The target is a low-complexity protein from Cyanophyceae.

Target sequence: MSVSKPLLKNGEILELYATGVRDFTGYELYIGGDIYCVSLIPDLSGVKFSGLDLSDSYMENFNLSRANLSRTVFNSVCLDGANLSGANLSGAILVRASLYRVDLTGAALTNANLRSAEIVNSNLTNTNLTGANIECTWLEGNIYQNTIWTDGSIRND

Starting minibinder sequence: MSPEAQALFDKIYAINAEIREIRDRGRRNGGSSEADLDRFDALLAEKRAARTELRQRHGFPSEQLPA

This is the structural model for those sequences.
């Protein structure tokens, strides 16, 4: 049995963030292309979205640095150009997610599900992928420096 | 640009447009249908093949290719 959460859309999310709210886990979020009419680089650094379902969202160029995105569902999300530096994505579901030109420096992706995701031209310096599922994950042109790989080994290339 | 390379770029653009539509349907419907997810997977495979051909046979570095 589930209870409806209040819905926040696009600019409402940014307005509430501007008032100092960081914990959005009590809301259902709709993030569509209209958010870019409000900001070309939506700044949601430090937000708590943990456990939310943000599947199919338009999150291109978002600043999500140091965000708590643990166990967030990001199926088929577009995160191209996003800043995820220092973000907690532990246990996040990123199946079929698009991650082109993403800053993942210092991010935690421990036990994340990246099946069929695309991680391309992205910075994975100091990123922790321990236990992540990278089955069929497309990896191209990334920076790997002190990256903790899925088996716990250190990758540098 | 050779016509063969241009055709591959056009294919990637068309794939990305179709993926965007699949995302839009998923968002509208509270989730994607099994058919849409199968199509999504097929489109990703076609995009990866086109990107690989552009990199290896036509000399485009990854950062010059569409997302």
């Amino acid at each position: 049995m589930s209870v409806s959460k209040p819905l926040l859309k696009n600019g409402e999310i940014l307005e509430l963030y501007a008032t100092g709210v960081r914990d959005f886990t009590g809301y259902e979020l709709y993030i569509g292309g209209d958010i870019y009419c409000v900001s070309l680089i939506p700044d949601l650094s430090g937000v708590k979205f943990s456990g939310l379902d943000l599947s199919d969202s338009y999150m291109e160029n978002f600043n999500l640095s140091r965000a708590n995105l643990s166990r967030t569902v990001f199926n088929s999300v577009c995160l191209d150009g996003a800043n995820l530096s220092g973000a907690n994505l532990s246990g996040a579901i990123l199946v079929r997610a698009s991650l082109y030109r993403v800053d993942l420096t210092g991010a935690a992706l421990t036990n994340a599900n990246l099946r069929s995701a695309e991680i391309v031209n992205s910075n994975l310096t100091n990123t922790n992928l321990t236990g992540a599922n990278i089955e069929c994950t497309w990896l191209e042109g990334n920076i790997y420096q002190n990256t903790i790989w899925t088996d716990g080994s250190i990758r540098n290339d | 640009m050779s016509p063969e390379a241009q055709a591959l770029f056009d294919k990637i653009y068309a794939i990305n447009a179709e993926i965007r539509e699949i995302r839009d349907r998923g968002r509208r419907n509270g989730g994607s249908s099994e058919a849409d997810l199968d199509r999504f997977d097929a489109l990703l495979a076609e995009k990866r093949a086109a990107r690989t051909e552009l990199r290896q046979r036509h000399g485009f570095p990854s950062e010059q290719l569409p997302a």

Nothing here rests on binding measurements: every structure and every outcome is a computed prediction.

Problem. What happens when binder arginine 20 is changed to lysine and arginine 55 to methionine?

Solution. The variant ranks lower, and the starting design remains the parent sequence. Arg20, on the first helix, lies against target Tyr58, while Arg55, on the second, forms a salt bridge with target Glu140. Lysine lacks arginine's flat guanidinium group and methionine has no charge, so either contact could suffer, but the variant cannot be placed reliably on the target.

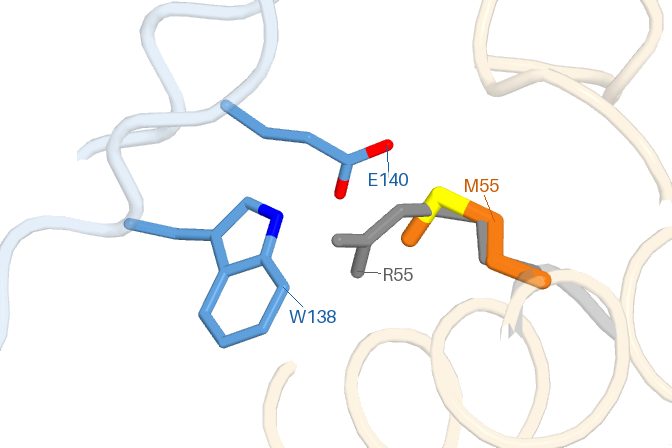
Arginine 55 to methionine near target Trp138 and Glu140, overlaid on the parent's pose, with the old side chain gray, the new one orange and target residues blue. The close-ups each come from a single predicted structure, whose polar contacts are dashed; the text goes by what most predictions agree on, which may be fewer bonds.

Problem. How does the binder fare with arginine 48 to alanine and arginine 51 to isoleucine?

Solution. It is predicted to bind more weakly, and its position is uncertain. From the second helix, Arg48 rests on target Trp138 and hydrogen-bonds to the target backbone at Ser116 and Cys136. Arg51 touches target Tyr100 and pairs with target Glu140. Neither replacement can supply those polar interactions, which may explain the loss.

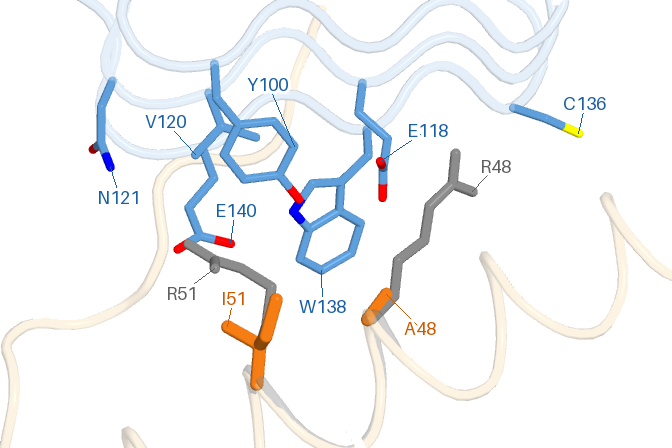
Arginine 48 to alanine and arginine 51 to isoleucine, overlaid on the parent's pose near target Tyr100, Trp138 and Glu140.

Problem. What follows from phenylalanine 40 to glutamine and alanine 45 to valine, both on the binder's second helix?

Solution. The design ranks higher and becomes the parent sequence. Gln40 keeps the contact that Phe40 makes with target Arg96 and hydrogen-bonds to target Ser76, which the ring only touches. Binder Ser62 also gains a backbone hydrogen bond to target Asn121. An amide plausibly suits this polar patch better. Position 45 has no lasting target contact before or after, though a contribution from valine cannot be excluded.

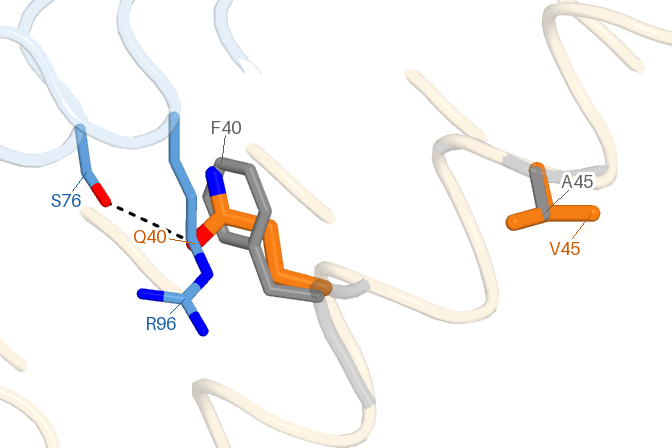
Phenylalanine 40 to glutamine and alanine 45 to valine, with target Ser76 and Arg96.

Problem. What is the effect of binder arginine 51 to lysine?

Solution. Predicted binding is far weaker. In the parent sequence, Arg51 forms a salt bridge with target Glu140. Lysine keeps the charge, yet no dependable complex emerges, suggesting that arginine's longer reach or broader hydrogen-bonding group matters.

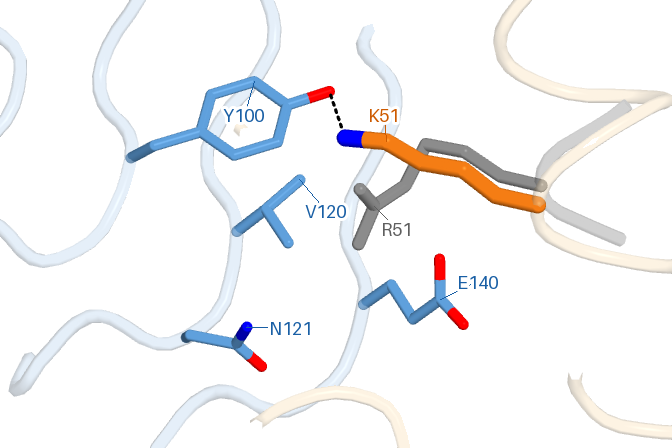
Arginine 51 to lysine, with target Tyr100, Val120, Asn121 and Glu140.

Problem. What about binder arginine 51 to glutamate?

Solution. This variant ranks far lower and has no clear placement. The mutation replaces the positive partner of target Glu140 with another carboxylate, probably turning attraction into repulsion.

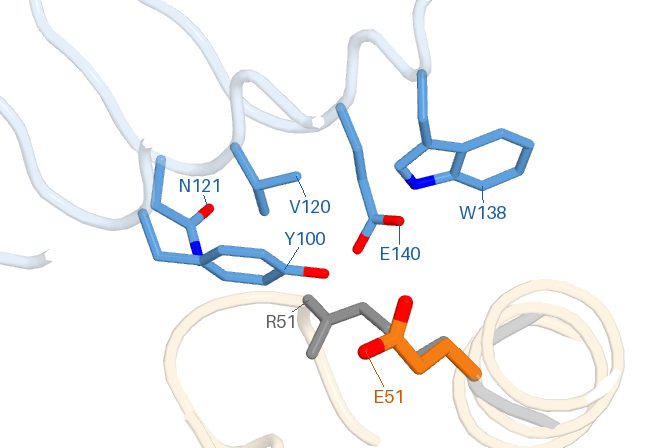
Arginine 51 to glutamate, overlaid on the parent's pose near target Tyr100, Trp138 and Glu140.

Problem. How does the binder respond to leucine 37 to glutamine with aspartate 41 to tyrosine?

Solution. It is predicted to bind much more weakly. Both original residues face target Arg96 from the second helix, Leu37 packing against it and Asp41 forming a salt bridge. Glutamine is less hydrophobic, and tyrosine is bulky and uncharged. Either could be responsible, and the modelled arrangement is too uncertain to show new contacts.

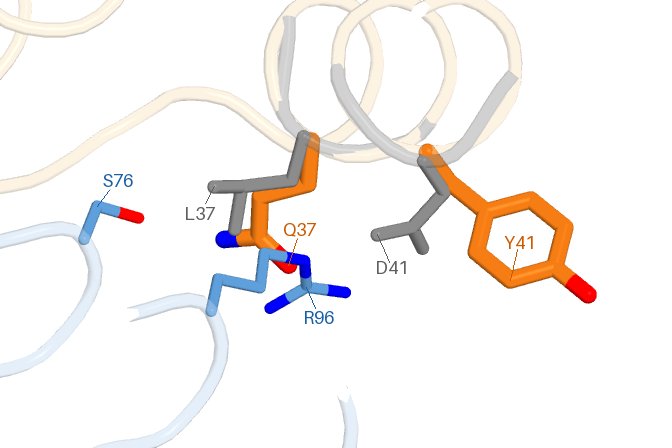
Leucine 37 to glutamine and aspartate 41 to tyrosine, overlaid on the parent's pose near target Ser76 and Arg96.

Problem. Where does the binder rank with leucine 37 to phenylalanine and leucine 44 to tyrosine?

Solution. It falls far below the parent sequence. Leu37 sits against target Arg96 and Leu44, two turns along the helix, against target Glu118. Aromatic rings may crowd these sites, although there is no trustworthy structure to confirm it.

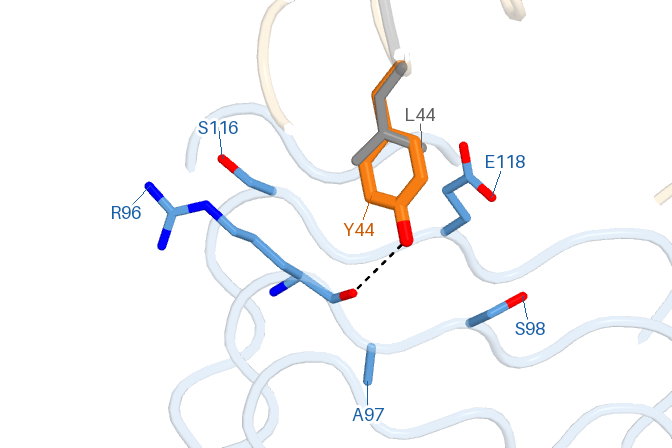
Leucine 44 to tyrosine, with target Arg96, Ser98, Ser116 and Glu118.

Problem. What comes of binder arginine 27 to tryptophan together with arginine 51 to threonine?

Solution. Binding is expected to be far weaker, and the complex is poorly defined. Arg27, on the first helix, lies against target Tyr30, Gly32, Asp56 and Tyr58 and hydrogen-bonds to the backbone of that aspartate. A rigid indole may fit poorly there, but threonine also forfeits the salt bridge to target Glu140, which could account for the loss alone.

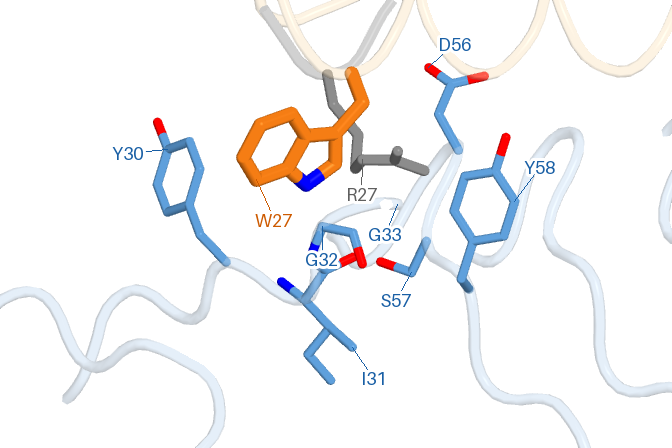
Arginine 27 to tryptophan, with target Tyr30, Gly32, Asp56 and Tyr58.

Problem. What happens with binder glycine 31 to glutamine and arginine 55 to methionine?

Solution. The variant is predicted to bind more tightly, and both mutations enter the parent sequence. Met55 still leans on target Glu140 but loses the salt bridge, while loop position 31 has no persistent target contact in either form. The contacts do not explain the gain. Since Met55 is tolerated here, Lys20 may be the liability in the first step, though the backgrounds differ.

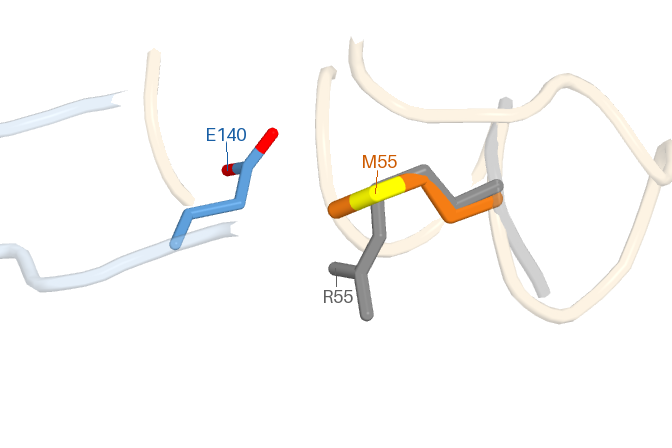
Arginine 55 to methionine, with target Glu140.

Problem. What is the effect of binder arginine 48 to histidine?

Solution. The design ranks higher and is carried forward as the parent sequence. By this stage, Arg48 only rests against target Trp138. His48 retains that contact and both touches and hydrogen-bonds to target Glu118, while binder Lys47 gains a hydrogen bond to target Tyr100. A compact, polar ring appears well suited to a site with both an aromatic and an acidic neighbour.

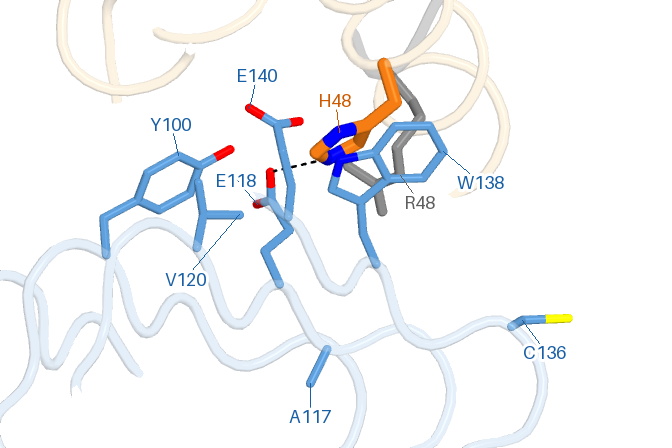
Arginine 48 to histidine, with target Tyr100, Glu118 and Trp138.

Problem. How does binder histidine 48 to glutamate compare?

Solution. It ranks far lower, with no convincing bound arrangement. The mutation removes the ring that meets target Trp138 and would put a negative charge beside target Glu118, so repulsion is a likely contributor.

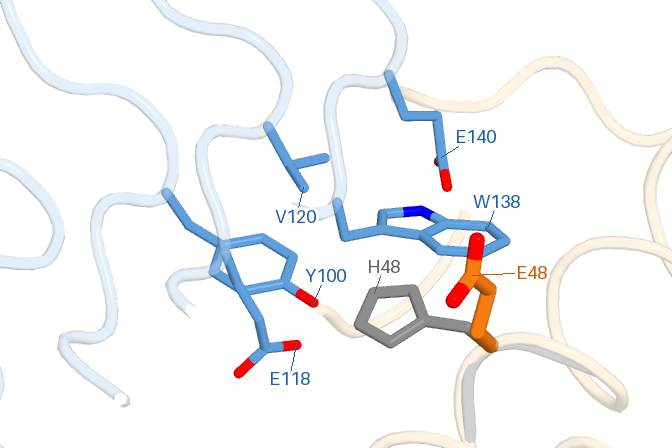
Histidine 48 to glutamate, overlaid on the parent's pose near target Glu118, Trp138 and Glu140.

Problem. What results from binder histidine 48 to methionine plus arginine 51 to methionine?

Solution. The pair is predicted to bind much more weakly, and its placement is unresolved. Methionine can pack, but it cannot reproduce the hydrogen bond from His48 to target Glu118 or the salt bridge from Arg51 to target Glu140. This step does not separate the two costs.

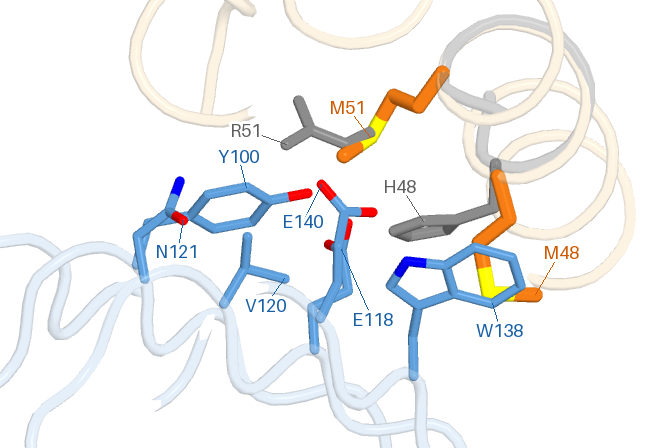
Histidine 48 to methionine and arginine 51 to methionine, overlaid on the parent's pose near target Glu118, Trp138 and Glu140.

Problem. How does the binder fare with arginine 20 to tryptophan and glutamate 63 to tyrosine?

Solution. It ranks far lower. Trp20 still meets target Tyr58, and loop position 63 only grazes target Asn121 before and after. Elsewhere, binder Arg23 loses its packing against target Asp56 and Tyr58, and binder Asp24 loses its hydrogen bond to that tyrosine. New contacts from binder Arg27 and Ser32 to target Asp56 apparently do not compensate. The indole may disturb the first helix's fit, though neither mutation is tested alone.

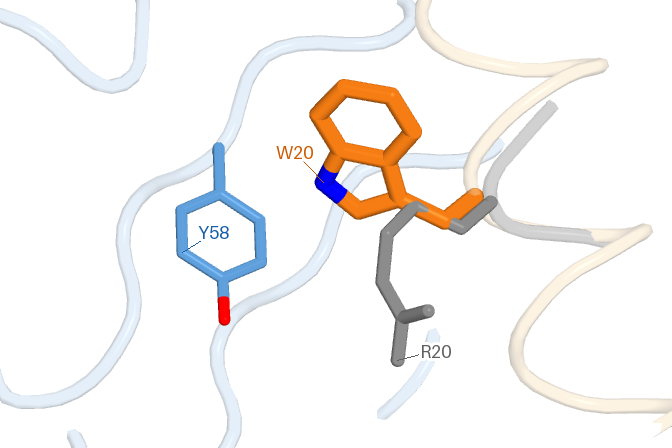
Arginine 20 to tryptophan, with target Tyr58.

Problem. What does binder arginine 51 to asparagine do?

Solution. It greatly weakens predicted binding and leaves the binder's position in doubt. A short, neutral amide cannot replace the salt bridge to target Glu140. Taken with the lysine and glutamate steps, this suggests that the site needs both positive charge and arginine's shape.

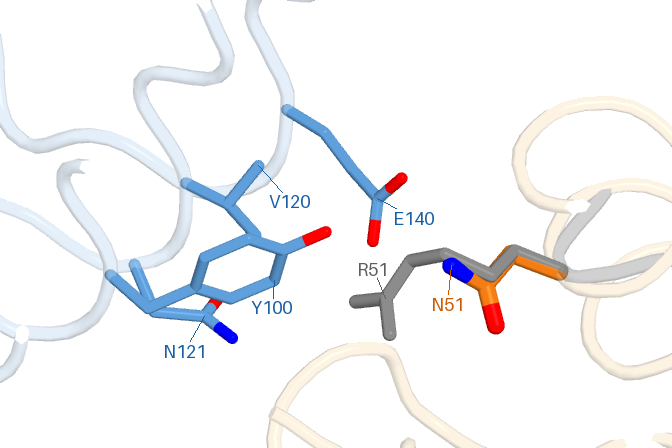
Arginine 51 to asparagine, overlaid on the parent's pose near target Tyr100, Asn121 and Glu140.

Problem. What follows from lysine 47 to aspartate on the binder's second helix?

Solution. The variant ranks far lower and yields no reliable complex. Lys47 hydrogen-bonds to target Tyr100 and forms a salt bridge with target Glu118. Aspartate is probably too short for the first partner and repelled by the second.

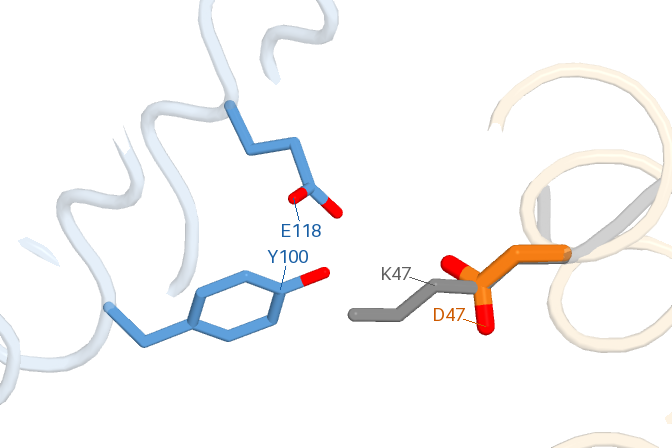
Lysine 47 to aspartate, overlaid on the parent's pose near target Tyr100 and Glu118.

Problem. Where does the binder rank with glutamine 40 to phenylalanine and histidine 48 to arginine?

Solution. Restoring these starting residues puts it far lower. Phe40 still contacts target Arg96 and Arg48 still contacts target Trp138, but the interactions of His48 with target Glu118 are gone. Binder Arg20, Arg23 and Asp24 also lose their hold on target Tyr58, suggesting a shift that reaches the first helix. The result agrees with the earlier gains without isolating either mutation.

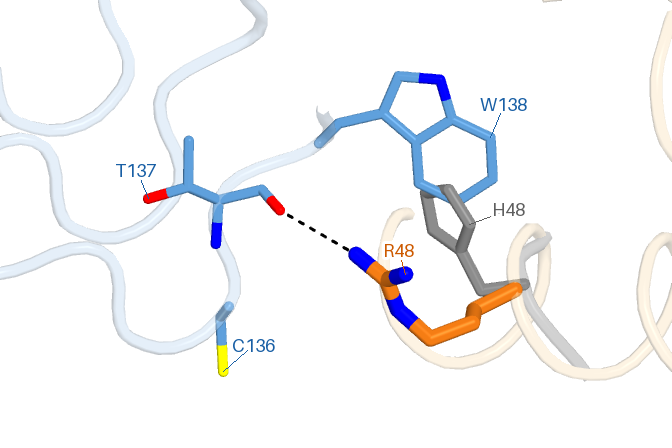
Histidine 48 to arginine near target Cys136, Thr137 and Trp138, with the parent binder overlaid on the variant's pose.

Problem. What comes of serine 62 to glutamine and glutamate 63 to tyrosine in the binder's tail loop?

Solution. Binding is predicted to be far weaker, with no well-defined complex. Ser62 hydrogen-bonds to target Asn121 and Glu140, and its backbone also bonds to that asparagine, which binder Glu63 merely brushes. Glutamine may be too long for this close fit. However, Tyr63 appears in both this step and another large loss, so it may share the blame.

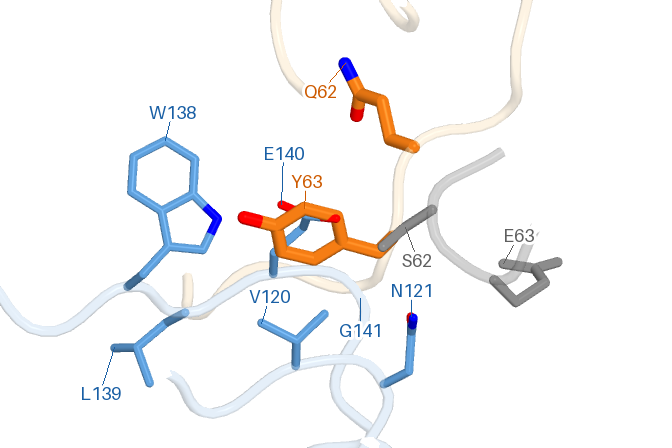
Serine 62 to glutamine and glutamate 63 to tyrosine, overlaid on the parent's pose near target Asn121 and Glu140.

Problem. What is the effect of binder histidine 48 to asparagine?

Solution. The design ranks far lower and cannot be positioned with confidence. Asparagine can hydrogen-bond, but it lacks the ring that His48 sets against target Glu118 and Trp138. Polarity alone seems insufficient here.

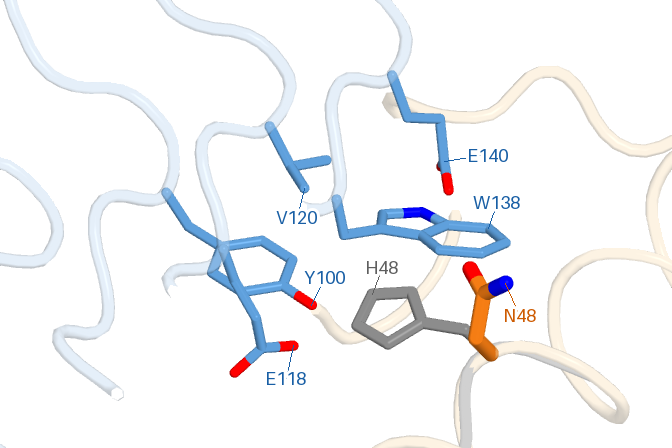
Histidine 48 to asparagine, overlaid on the parent's pose near target Glu118 and Trp138.

The best design of the series combines glycine 31 to glutamine, phenylalanine 40 to glutamine, alanine 45 to valine, arginine 48 to histidine and arginine 55 to methionine. It ranks far higher than the start, and its interface is predicted with confidence.

Final sequence: MSPEAQALFDKIYAINAEIREIRDRGRRNGQSSEADLDRQDALLVEKHAARTELMQRHGFPSEQLPA

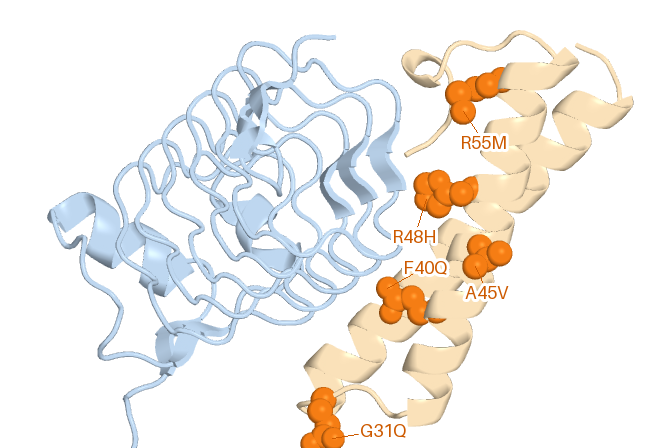
The whole final complex, with the target pale blue, the binder pale orange and side chains that differ from the start as orange spheres.

The predictions favor a binder whose second helix complements the acidic and aromatic residues on the target's strands. The clearest preferences are arginine at 51 for target Glu140 and histidine at 48 for target Glu118 and Trp138, with a long, positive Lys47 reaching target Tyr100 and Glu118.

Evidence from paired mutations is less specific. It supports Leu37, a polar Gln40 and an acidic Asp41 around target Arg96, an aliphatic Leu44 against target Glu118, and a small Ser62 bonding to target Asn121 and Glu140. On the first helix, Arg20, Arg23, Asp24 and Arg27 carry the modelled contacts around target Tyr58. Binder position 55 can do without its salt bridge.

The predictions disfavor acidic side chains at binder positions 47, 48 and 51, and even seemingly mild substitutes such as lysine at 51 or asparagine at 48. Every variant that introduces phenylalanine, tyrosine or tryptophan also ranks far lower, though always with a second mutation, so well-matched polar groups look more promising here than added aromatic bulk.